Engineer: The target is a HIT family protein from Gammaproteobacteria: MPHCVVCAIASGQLEAHVVFENQHIVCFLDHMPINEGHVLLCPREHHADLTDLPDGLLAELMLAAKALANKLQGCLKCDGVSLLQNNGRFNELGHFHLHLFPRFQGDGFSWVSRGSRLASREALARVHDLLRNAGE

The starting design is an 82-residue minibinder: KKYEIMGYNAYVTEDDDGYPVFSLLIGSKQYMFDAKDMKLYKFSGEDKDFVELSEDDEDKDVDVKELIEAFKEAVEEYEAEQ

Here is the predicted structure of the unmutated complex.
Amino acid sequence: MPHCVVCAIASGQLEAHVVFENQHIVCFLDHMPINEGHVLLCPREHHADLTDLPDGLLAELMLAAKALANKLQGCLKCDGVSLLQNNGRFNELGHFHLHLFPRFQGDGFSWVSRGSRLASREALARVHDLLRNAGE
Amino acid sequence: KKYEIMGYNAYVTEDDDGYPVFSLLIGSKQYMFDAKDMKLYKFSGEDKDFVELSEDDEDKDVDVKELIEAFKEAVEEYEAEQ
């Protein structure tokens, strides 16, 4: 991708605070962090969404995420680590990036939606059937 | 090719006609300034492409007018070094 800043970071053409990398993966600090230590874990190859990733690369990314979560907890003494990855129209970078960020009690991070409510038994049954029947 | 835009490191390339193209990562979003048309673009997940971001538009992470002016200054610096 000629205009992808993550590809530029992966090739060394744009400087970033890289905290982990190997042949297929690069992980660097987000400079607008949700909490201190927030990183973006990316494949070096340009893939947009989770469903575009080769299975082997996906496995490597998740193993790296496990190792990074342990490192963040050990180094920053956080209460937990949250992971988030947006796909489709909600990926505003265009290159797969898995957020990992330390969590602290009272840190103000939460899921915000228009209104969460208990789904009816009938609504759940409809979605359950739909997903069970949609190609195995 | 070490440009800093509003405190962020920018990636600079040249297009086929020799105009600089600046790219910037802010808040997990990608911005591009093309010196050929002197316009700012932002990657849109909806369009799966860069879409013009004019100074009258709002953006959650940046002051768009300030960003455009910072890129224009970088273009002047680039051209002065040619």

Where do they meet?

Analyst: The site takes in the target's N-terminal region, including loop residue H3 and helical V5 and A8, then strand residue F28, the D30 to M32 loop, and another loop from G88 to G94. The binder faces it with strands and their connecting loops. All structures and binding changes here are computed, with no confirmation by measurement.

Engineer: Is K29Y, in the binder's third strand, better, worse or the same as the starting design?

Analyst: Worse, by prediction. Binder K29 lies against target E92 and forms a salt bridge with it. Tyrosine keeps the packing but cannot pair charges, and neighbouring S28 loses its hydrogen bond to target D30. Either loss may contribute. The starting sequence remains the working design.

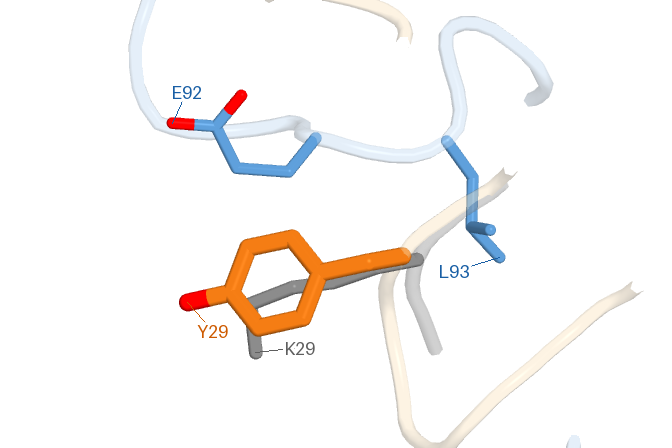
K29Y beside target E92 and L93, with the old side chain gray, the new one orange and target residues blue. Throughout, dashed lines are the polar contacts of just the one model drawn; the description keeps to bonds found in a majority of the models.

Engineer: Can I order L24V, in the second strand, without worrying about losing binding?

Analyst: Yes, binding is predicted to improve. Leucine and the smaller valine both only graze target V5, so local contacts don't explain the gain. Valine's preference for strands may help, as may a new salt bridge from binder K48 to target D49. L24V joins the working design.

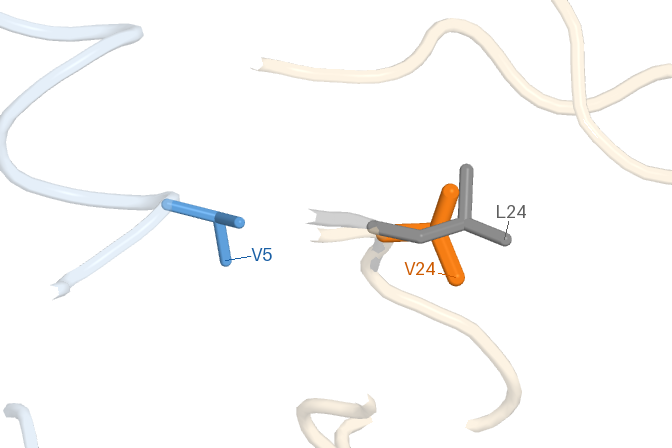
L24V shown with target V5.

Engineer: Does the loop variant G45L retain, exceed or fall short of the working design's binding?

Analyst: It falls far short in the prediction. Binder G45 brushes target G88, R89 and N91. With leucine there is no reliable placement of the binder to inspect, but a side chain may crowd this spot or restrict the loop's shape. Glycine stays.

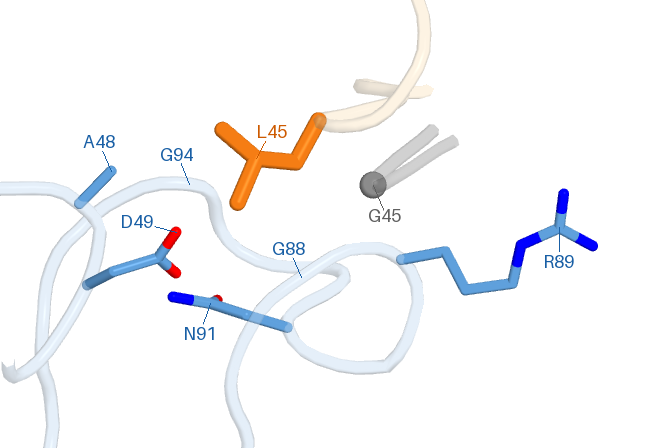
G45L with target D49, G88, R89 and N91.

Engineer: Is F50K, also in a loop, better, worse or the same?

Analyst: Much better in predicted binding. Phenylalanine rests against target H3, whereas lysine has no lasting target contact. Elsewhere, binder K42 replaces K29 as the salt-bridge partner of target E92, and binder S44 gains a hydrogen bond to the backbone of target R89. Binder Y11 trades its bond to target Q13 for packing on C4. The benefit therefore seems indirect. The working design now carries L24V and F50K.

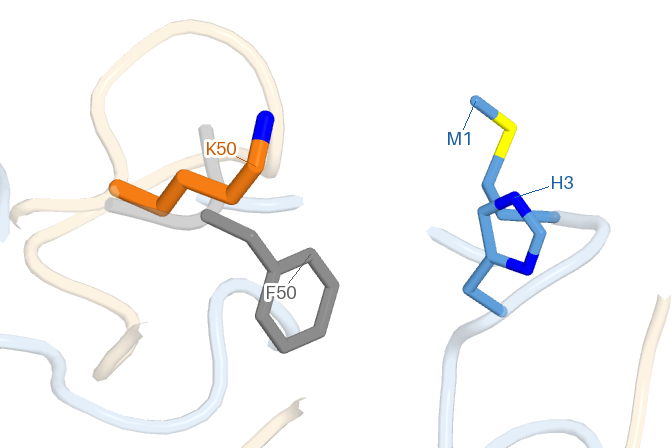
F50K shown with target M1 and H3.

Engineer: Can I order Q30I, in the third strand, without losing binding?

Analyst: No, predicted binding drops sharply. Binder Q30 hydrogen-bonds to the backbone of target H3 and V5, packs against V5 and L93, and pairs backbone to backbone with E92, linking two parts of the site. Isoleucine has no polar side-chain group, which may be why the variant finds no convincing bound position.

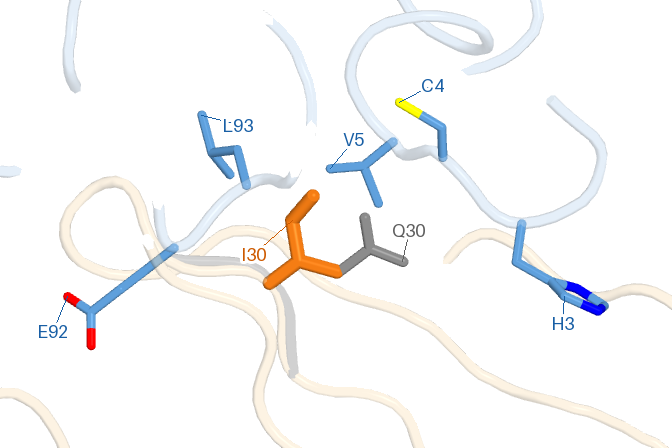
Q30I laid onto the earlier design's pose, with target H3, V5, E92 and L93.

Engineer: Does the loop substitution S28T retain, exceed or fall short of the working design's binding?

Analyst: It is predicted to fall far short. Binder S28 hydrogen-bonds to target D30. Threonine also has a hydroxyl, yet loses that bond and only skims target D30, E92, L93, H97 and H99. Its extra methyl group may keep the hydroxyl from lining up.

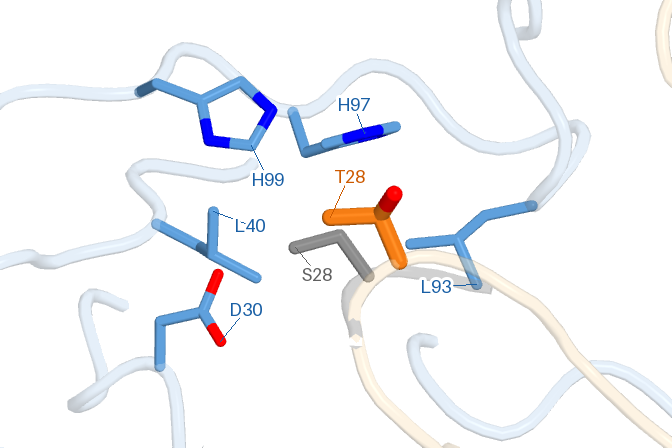
S28T among target D30, L93, H97 and H99.

Engineer: Is the loop variant S44D better, worse or the same?

Analyst: Much worse, as modelled. Serine's hydrogen bond to the backbone of target R89 disappears, and aspartate finds no steady partner. The salt bridge from binder K42 to target E92 goes too. A carboxylate cannot donate a hydrogen bond as a hydroxyl can, which may account for the loss.

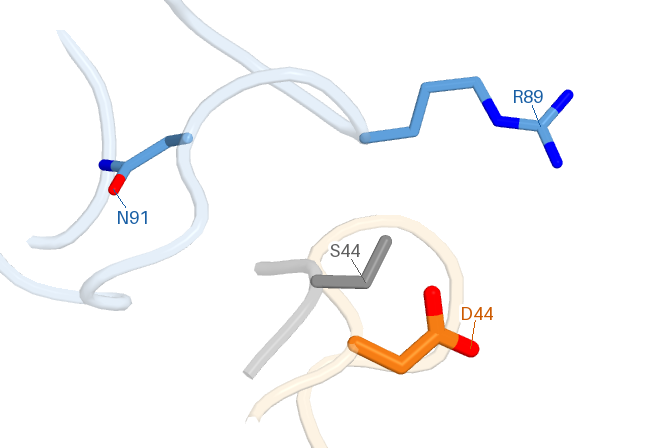
S44D shown with target R89 and N91.

Engineer: Can I order L25N, in the second strand, and expect to keep binding?

Analyst: No, a large drop is predicted. Binder L25 nestles against the hydrophobic target residues V5, F28 and L93, and makes a backbone hydrogen bond with H31. The asparagine variant cannot be placed with confidence. Its polar amide is probably a poor match for that greasy patch.

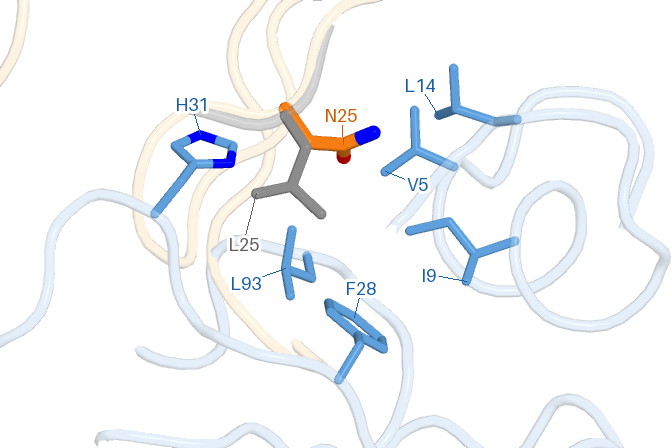
L25N laid onto the earlier design's pose, with target V5, F28, H31 and L93.

Engineer: Determine whether L25R retains, exceeds or falls short of the working design's binding.

Analyst: It falls far short in the prediction, again without a dependable complex. Arginine has a longer carbon chain than asparagine, but ends in a charge that is costly to bury. Both variants suggest this patch needs a nonpolar partner, and leucine stays.

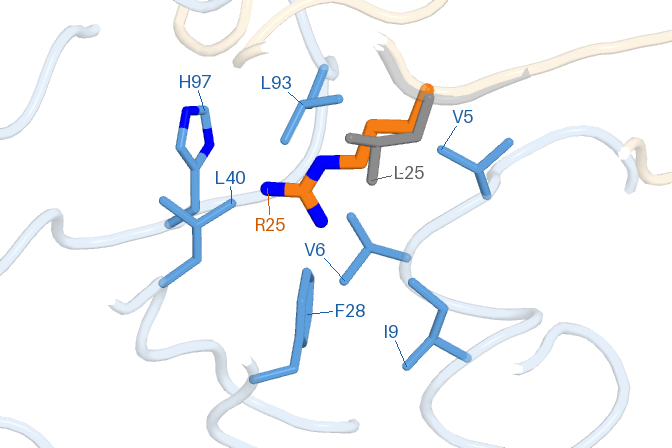
L25R laid onto the earlier design's pose, with target V5, F28, L40 and L93.

Engineer: Back in the third strand, is Q30T better, worse or the same?

Analyst: Far worse, by prediction. Threonine keeps the backbone pairing with target E92 and bonds to the backbone of L93, but gives up glutamine's bonds to target H3 and V5. Polarity alone seems insufficient, since the side chain probably also needs the length to reach the target's N-terminal region.

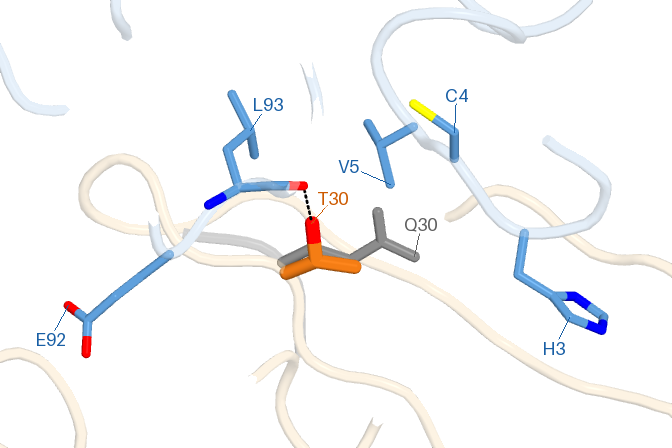
Q30T with target H3, V5, E92 and L93.

Engineer: Can I order the loop substitution D47N without risking binding?

Analyst: No, binding is expected to drop. Binder D47 has only a glancing contact with target H3, and asparagine has no stable one, which explains little. Nearby, binder S44 and G45 lose their hydrogen bonds to the backbone of target R89 and N91, so aspartate may help hold its own loop in shape.

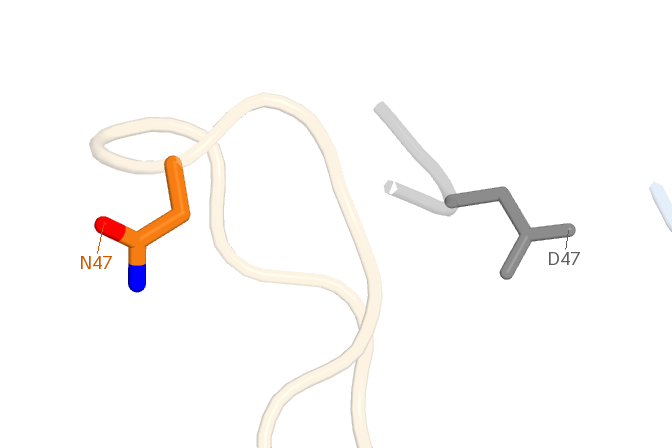
D47N with the old binder laid onto the new pose and no target residue close enough to be drawn.

Engineer: Does G45D retain, exceed or fall short of the working design's binding?

Analyst: Its computed binding falls far short. In the working design, G45 makes a backbone-to-backbone hydrogen bond with target N91. Aspartate loses it, lies against target G88 and brings a negative charge close to target D49. Repulsion may add to the cost of having a side chain here.

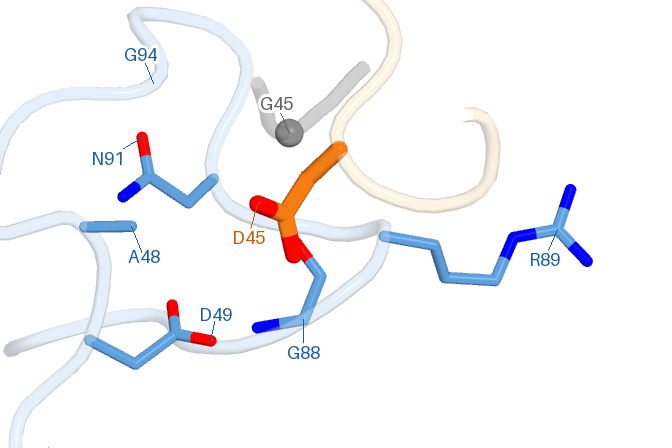
G45D with target D49, G88 and N91.

Engineer: And is G45Y better, worse or the same?

Analyst: Much worse in the prediction. Tyrosine hydrogen-bonds to target D49 and packs against D49, G88 and R89, but the backbone bond to N91 is gone. With aliphatic, acidic and aromatic replacements all faring badly, glycine's small size or backbone freedom is the likely requirement.

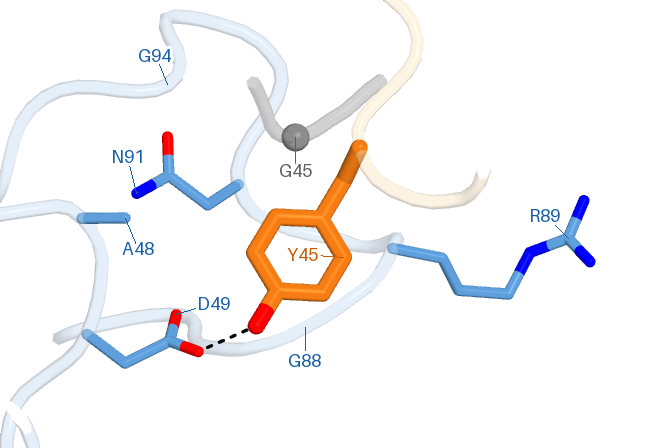
G45Y with target D49, G88, R89 and N91.

Engineer: Can I order M32E, in the binder's third strand, without losing binding?

Analyst: No, modelled binding drops steeply. Binder M32 packs against target H3, which glutamate hardly reaches. Binder K42 and S44 also lose their links to target E92 and R89. Methionine's flexible, nonpolar chain probably suits the histidine ring better than a carboxylate does.

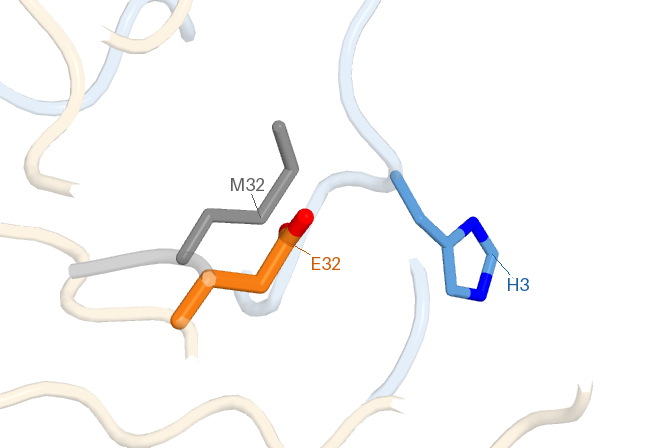
Binder M32E shown with target H3.

Engineer: Does the loop variant D61Y retain, exceed or fall short of the working design's binding?

Analyst: It is predicted to fall far short. Both side chains lie against the target's M32, so that contact doesn't explain it. Elsewhere, binder Q30 and K42 lose their bonds to target E92, although K29 regains its salt bridge, and binder F43 shifts from target L93 to H3. The bulky ring may alter how the binder sits.

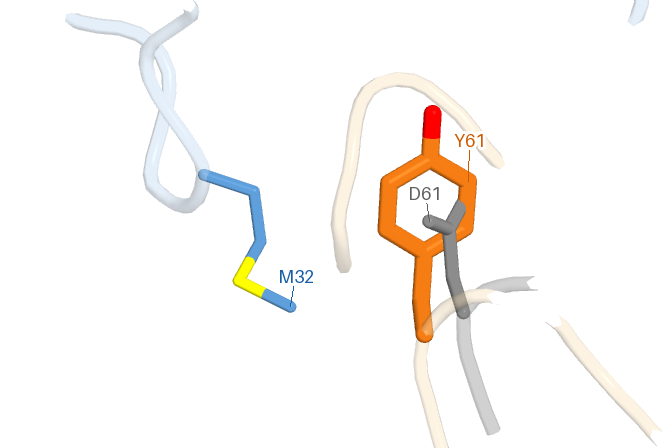
D61Y shown with target M32.

Engineer: Is Q30Y better, worse or the same as the working design?

Analyst: Far worse, as computed, with no trustworthy bound arrangement. Tyrosine has length and a polar tip, but its rigid ring probably cannot fit where glutamine bonds to the backbone of target H3 and V5. Together with the isoleucine and threonine variants, this points to a need for the slender amide.

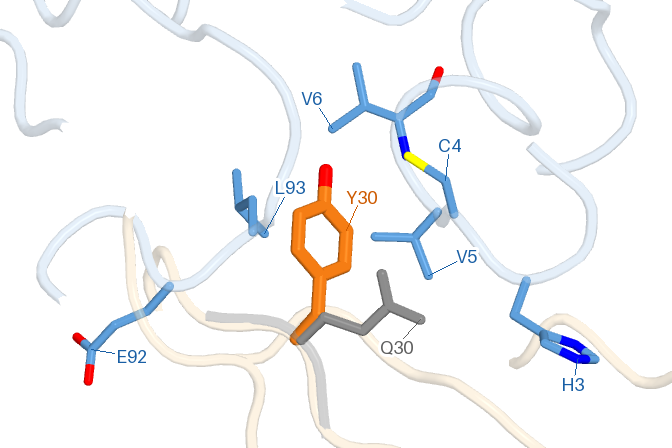
Q30Y laid onto the earlier design's pose, with target H3, V5, E92 and L93.

Engineer: Can I order Y11T, in the first strand, without worrying about binding?

Analyst: No, predicted binding drops a long way. Binder Y11 spreads across target H3, C4, A8, Q13 and L14, while threonine reaches only A8 and L14. Binder T13 and M32 also stop packing against target H3. Threonine suits strands, but apparently cannot replace the ring's broad surface.

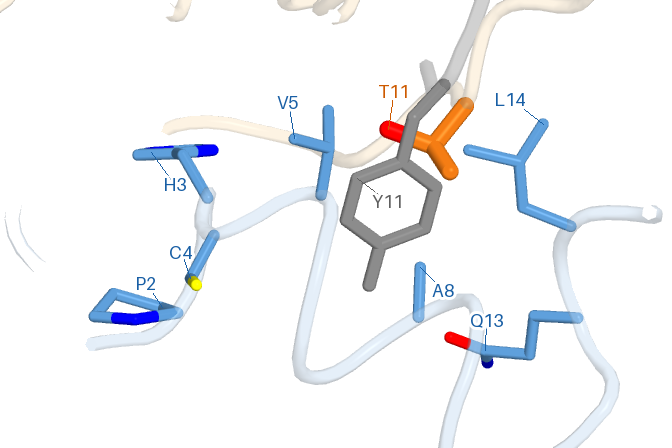
Y11T with target H3, C4, A8, Q13 and L14.

Engineer: Which design comes out best overall?

Analyst: The one carrying L24V and F50K, predicted to bind far better than the start, with a confidently modelled interface: KKYEIMGYNAYVTEDDDGYPVFSVLIGSKQYMFDAKDMKLYKFSGEDKDKVELSEDDEDKDVDVKELIEAFKEAVEEYEAEQ

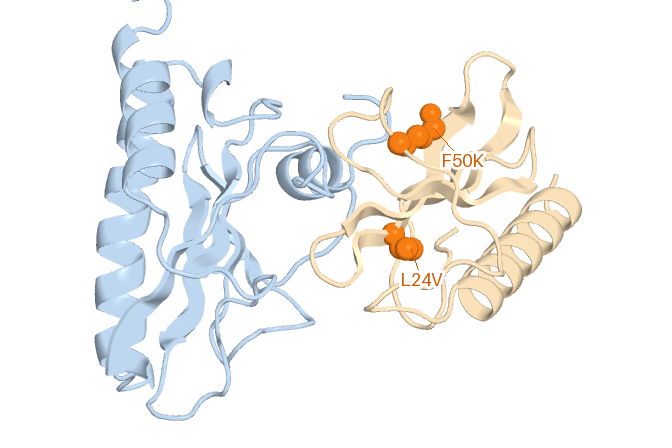
The whole final complex, with the target pale blue, the binder pale orange and the L24V and F50K side chains as orange spheres.

Engineer: What does this target want from a binder?

Analyst: The predictions favor a nonpolar centre surrounded by well-placed hydrogen bonds. On the binder, that means leucine at 25 against target V5, F28 and L93, a broad aromatic ring at 11 over the target's N-terminal region, and methionine at 32 against target H3. Glutamine at 30 ties the backbone of target H3 and V5 to the loop bearing E92.

In the binder's loops they favor small residues: serine at 28 for target D30, serine at 44 for the backbone of target R89, and glycine at 45 for that of target N91. They also favor keeping lysine at 29 beside target E92 and aspartate at 47 and 61, along with valine at 24 and lysine at 50, which seem to help indirectly.

They weigh against polar or charged residues at binder position 25, an acid at 32 or 44, a small residue at 11, added bulk at 28, 45 or 61, and a branched or aromatic replacement for glutamine at 30.